Scientist: The target is a bacterial lysozyme: MRKLLFILMVLPFTLNVRAEDPPSMLEKAVSNIKRWEGWHRGKMPYIGFGHRLLPHEKLTENLSEAQADSLLRCDLERCLKVFRKYGKDSLLLSLLGFNVGCYRLIGNGKIPKSRLIQKLESGDRDIYREYISFRCYQGKVIPSIERRRKEEFELFYIP

The starting binder is a nanobody: QVQLQESGGGLVQAGGSLRLSCAASGSTFDVMATGWYRQAPGKEREFVATIEEDGSTYYADSVKGRFTISRDNAKNTVYLQMNSLKPEDTAVYYCAVAVRGAARSIPPKTYWGQGTQVTVSS

Where do they meet?

Colleague: Numbering each chain sequentially, the binder's CDR3 loop lies against target E37, Y46, F98, Y137 and I145. CDR2 meets target R52, L54, H56 and Y103, while CDR1 reaches target R104 and I111. All structures and binding changes here are computed, not measured.

Scientist: In CDR3, A102 touches target Y137, while binder R104 contacts target E37 and Y46 and hydrogen-bonds to the G50 and F98 backbones. How would you describe the impact of A to I at position 102 with R to F at position 104?

Colleague: Strongly negative, by prediction. No reliable pose emerges. Phenylalanine cannot make arginine's side-chain hydrogen bonds, but either substitution could be responsible.

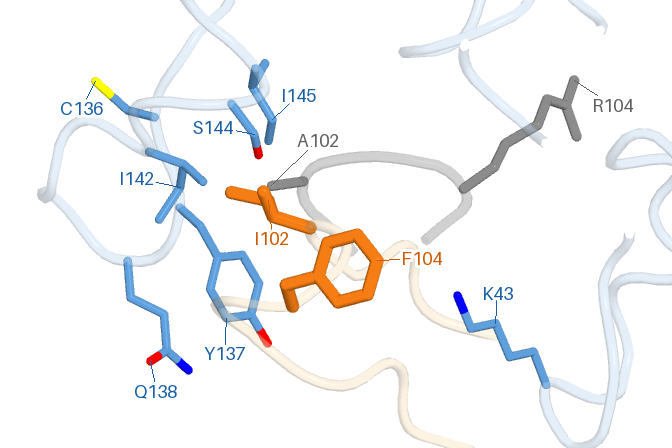
A to I at position 102 and R to F at position 104 on the earlier pose, with old side chains gray, new ones orange and target residues, including Y137 and I145, blue. Each close-up shows one of several predicted models, with close polar atoms joined by dashes; only those that persist from model to model count as bonds in the text.

Scientist: Binder A98, also in CDR3, has no stable contact. Before I order A to V at position 98 with A to Y at position 102, do they hurt binding?

Colleague: No, they are predicted to help, and this mutant becomes the current lead. V98 grazes target R52. Y102 rests against target V100, R104, C136, Y137 and I145 and hydrogen-bonds to the F134 and R135 backbones. Its ring plausibly fills space alanine leaves empty, though V98 may contribute.

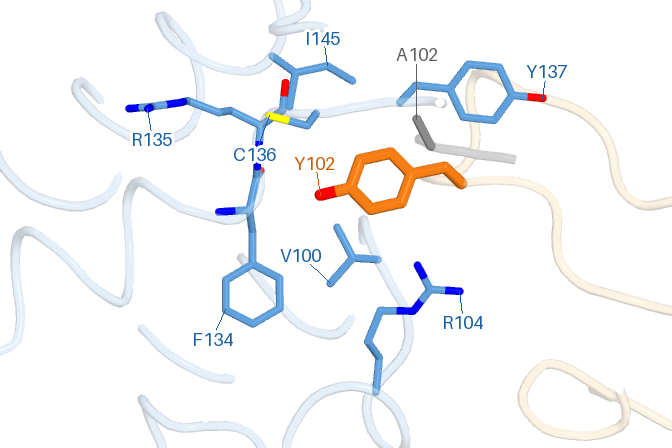
A to Y at position 102, among target V100, R104, C136, Y137 and I145.

Scientist: Y58 in CDR2 lies against target L54 and H56. True or false: Y to K at position 58 weakens binding.

Colleague: True, predicted binding is far weaker, with no dependable pose. A flexible, charged chain probably cannot replace the ring's broad surface.

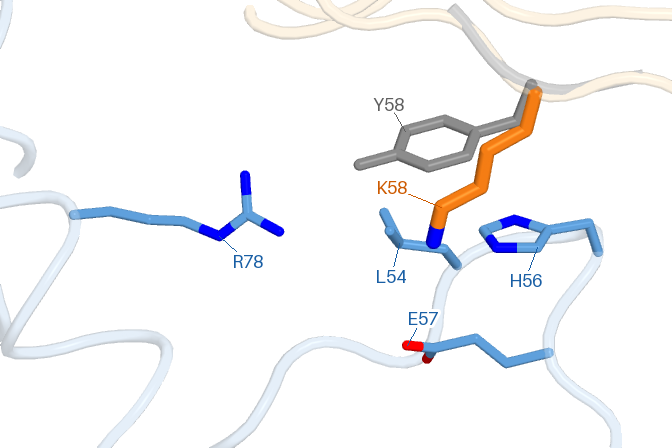
Y to K at position 58 on the earlier pose, near target L54 and H56.

Scientist: Binder S56 has no lasting contact, and binder G101 brushes target Y137. Is S to N at position 56 with G to T at position 101 a downgrade?

Colleague: Yes, a large computed downgrade. The mutant cannot be placed confidently, so contacts offer no explanation.

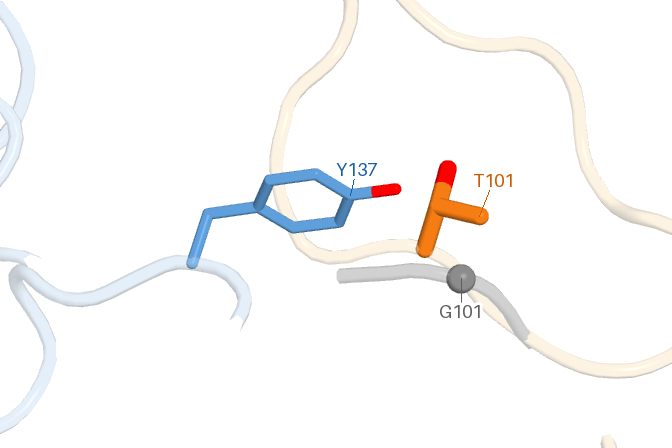
G to T at position 101, beside target Y137.

Scientist: R100 in CDR3 leans on target V100. Which direction does binding move with R to K at position 100?

Colleague: Sharply downward, in the prediction. Lysine still touches target V100 and hydrogen-bonds to the N99 backbone, leaving the drop unexplained. Positive charge alone seems insufficient.

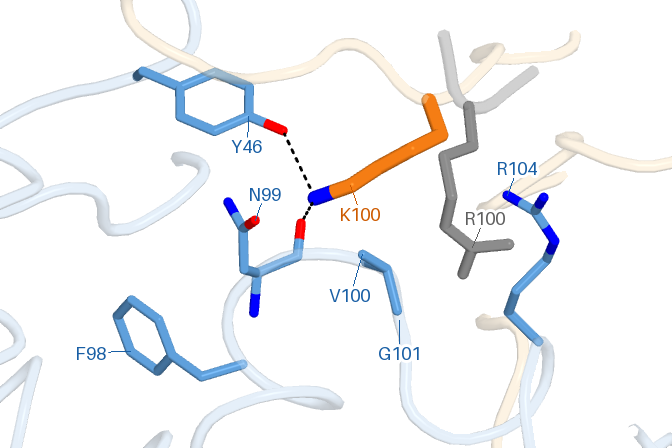
R to K at position 100, near target N99 and V100.

Scientist: Binder Y58 covers target L54 and H56, and binder Y102 the patch around target Y137. Would Y to R at position 58 with Y to G at position 102 improve things?

Colleague: Probably not; the prediction is far worse and yields no trustworthy pose. Removing both rings likely strips packing from two patches, in unknown shares.

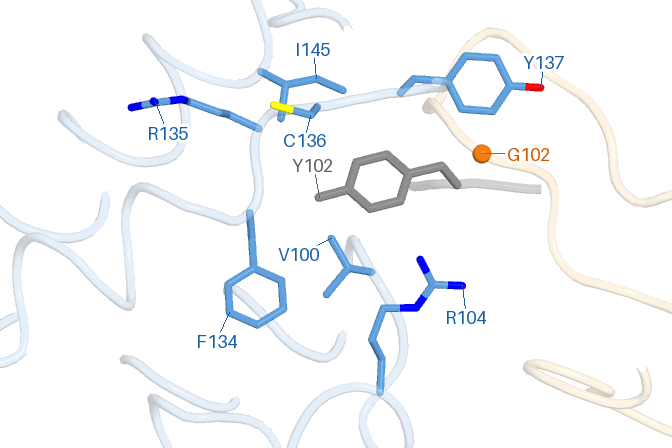
Y to G at position 102 on the earlier pose, near target Y137 and I145.

Scientist: What about the impact of Y to I at position 102 alone, at that Y137 patch?

Colleague: Negative, the modelling suggests. Isoleucine keeps only target Y137 and I145 and loses the backbone hydrogen bonds. Tyrosine's reach and hydroxyl probably offer more than hydrophobicity alone.

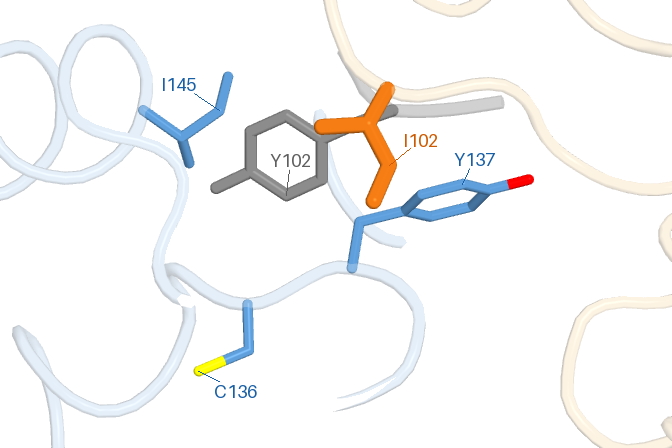
Y to I at position 102 on the new pose, near target C136, Y137 and I145.

Scientist: Before Y to N at position 58 goes on the order sheet, does replacing that ring beside target L54 and H56 hurt?

Colleague: Yes, predicted binding suffers badly. Asparagine hydrogen-bonds to target H56 but loses L54. As with lysine, the missing aromatic surface is the likely cause.

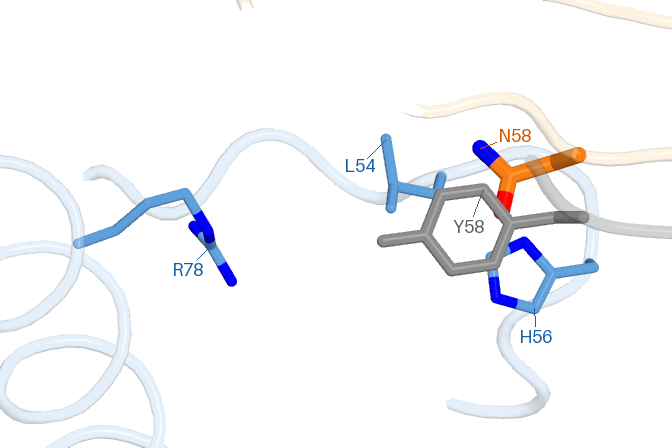
Y to N at position 58, near target L54, H56 and R78.

Scientist: Binder R104 still sits among target E37, Y46, G50 and F98. True or false: R to K at position 104 weakens binding.

Colleague: False, it is predicted to bind more strongly and becomes the current lead. Lysine keeps those neighbours and the hydrogen bond to target G50, but loses the one to F98. Both side chains suit acidic E37, so the contacts don't explain the gain.

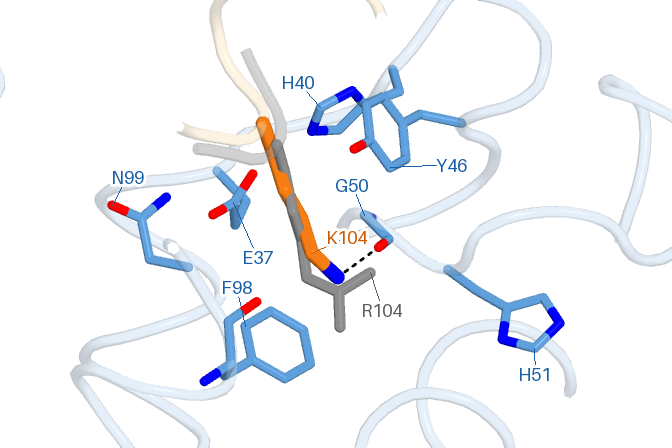
R to K at position 104, among target E37, Y46, G50 and F98.

Scientist: In CDR2, T50 touches target P55 and D54 touches target Y103. Should T to A at position 50 with D to F at position 54 count as a downgrade?

Colleague: Yes, a steep one, as modelled. A50 retains target P55, but F54 meets target R78, V82 and C102. The binder shifts, its E52 trading a salt bridge with target R52 for one with R78. The new ring may pull CDR2 out of place, though neither substitution is isolated.

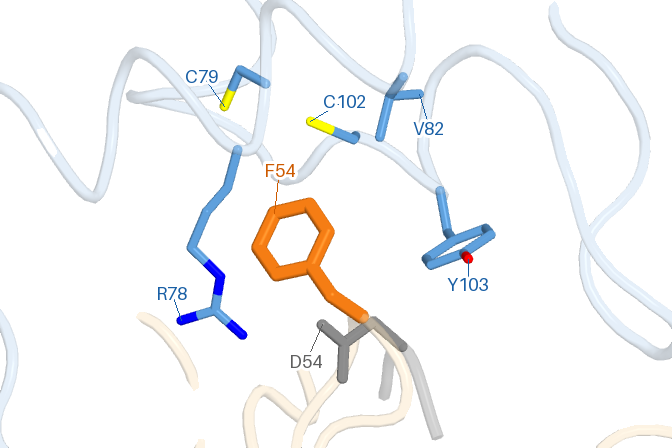
D to F at position 54, near target R78, V82, C102 and Y103.

Scientist: Binder G101 only skims target Y137. Which way does binding go with G to L at position 101?

Colleague: Upward, by prediction, so L101 joins the current lead. Leucine also just skims Y137. Binder D30 and A103 gain target I111 and N99 respectively, while binder Y102 loses some packing. Leucine may influence loop shape, but its own contact explains little.

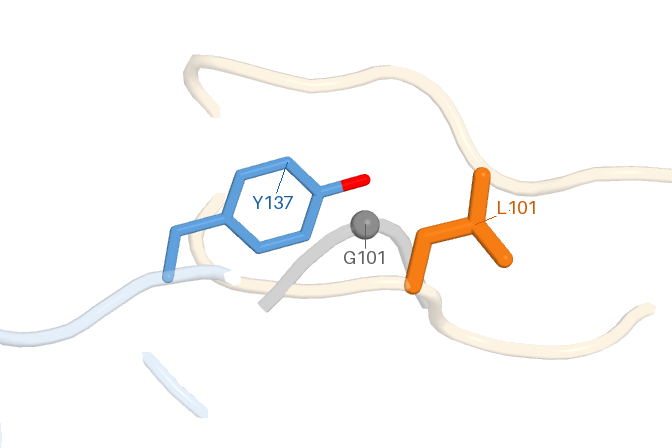
G to L at position 101, beside target Y137.

Scientist: In CDR1, V31 has no persistent contact and M32 touches target R52. Would V to I at position 31 with M to D at position 32 make a better binder?

Colleague: Probably not; predicted binding looks unchanged, so the current lead stays. D32 forms a salt bridge with target R52 and a hydrogen bond to Y46. The pose shifts, and losses elsewhere may offset those gains.

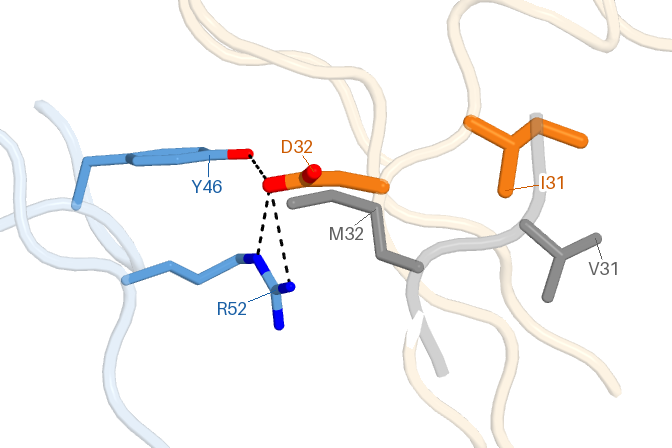
V to I at position 31 and M to D at position 32, with target Y46 and R52.

Scientist: And the impact of V to I at position 31 alone, where valine has no regular partner?

Colleague: Negligible, as computed, and it isn't kept. Isoleucine finds no partner either, which probably explains it.

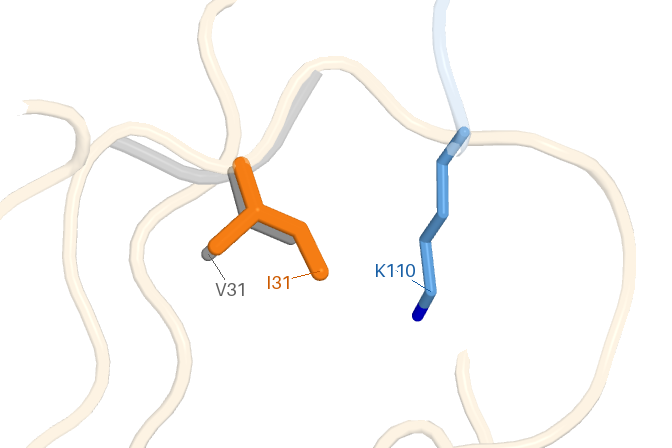
V to I at position 31, with target K110.

Scientist: Binder Y102 now touches target C136, Y137 and I145, and binder K104 sits by target E37 and F98. Before I order Y to A at position 102 with K to R at position 104, do they hurt?

Colleague: Yes, expected binding suffers greatly. The binder moves, and neither residue holds a contact. That fits the earlier single substitutions favoring tyrosine and lysine here.

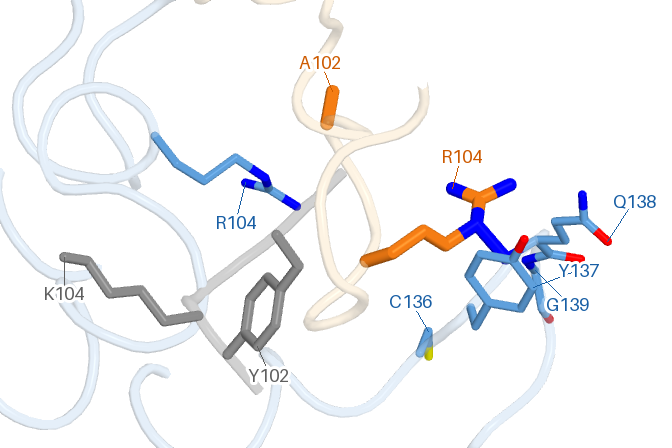
Y to A at position 102 and K to R at position 104 on the new pose, with target C136 and Y137.

Scientist: Binder F29 now only grazes target K110 and I111, while binder M32 touches target R52. True or false: F to I at position 29 with M to D at position 32 weakens binding.

Colleague: False, predicted binding strengthens, and both are kept. In a shifted pose, I29 nestles against target R104 and I111, while D32 forms a salt bridge with target R52 and hydrogen-bonds to Y103. Since D32 brings no gain alongside I31, the benefit probably comes from I29 or the pairing.

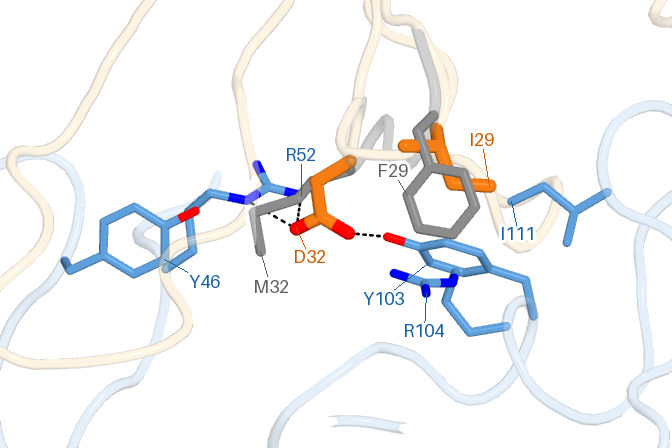
F to I at position 29 and M to D at position 32 on the new pose, near target R52, Y103, R104 and I111.

Scientist: Which design is best overall?

Colleague: That mutant, carrying I29, D32, V98, L101, Y102 and K104. It has a confidently modelled interface and is predicted to bind far better than the start: QVQLQESGGGLVQAGGSLRLSCAASGSTIDVDATGWYRQAPGKEREFVATIEEDGSTYYADSVKGRFTISRDNAKNTVYLQMNSLKPEDTAVYYCAVVVRLYAKSIPPKTYWGQGTQVTVSS

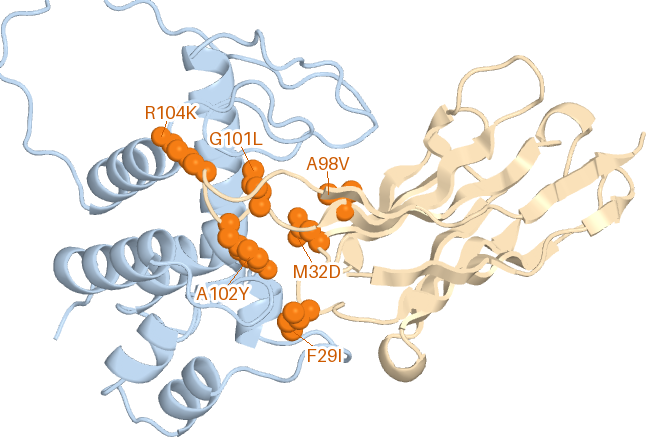
The final complex, target pale blue and binder pale orange, with substituted side chains as orange spheres.

Scientist: So what does this target want?

Colleague: The predictions favor two binder tyrosines: Y58 against target L54 and H56, and Y102 against target Y137 and I145. They prefer arginine at binder position 100 but lysine at 104, beside target E37, and leucine over glycine at 101. In CDR1, they favor branched, hydrophobic I29 by target I111, together with acidic D32, which joins binder E52 around target R52.

They argue against lysine or asparagine at binder position 58, smaller side chains at 102, combining A50 with F54 or N56 with T101, and treating arginine and lysine as interchangeable.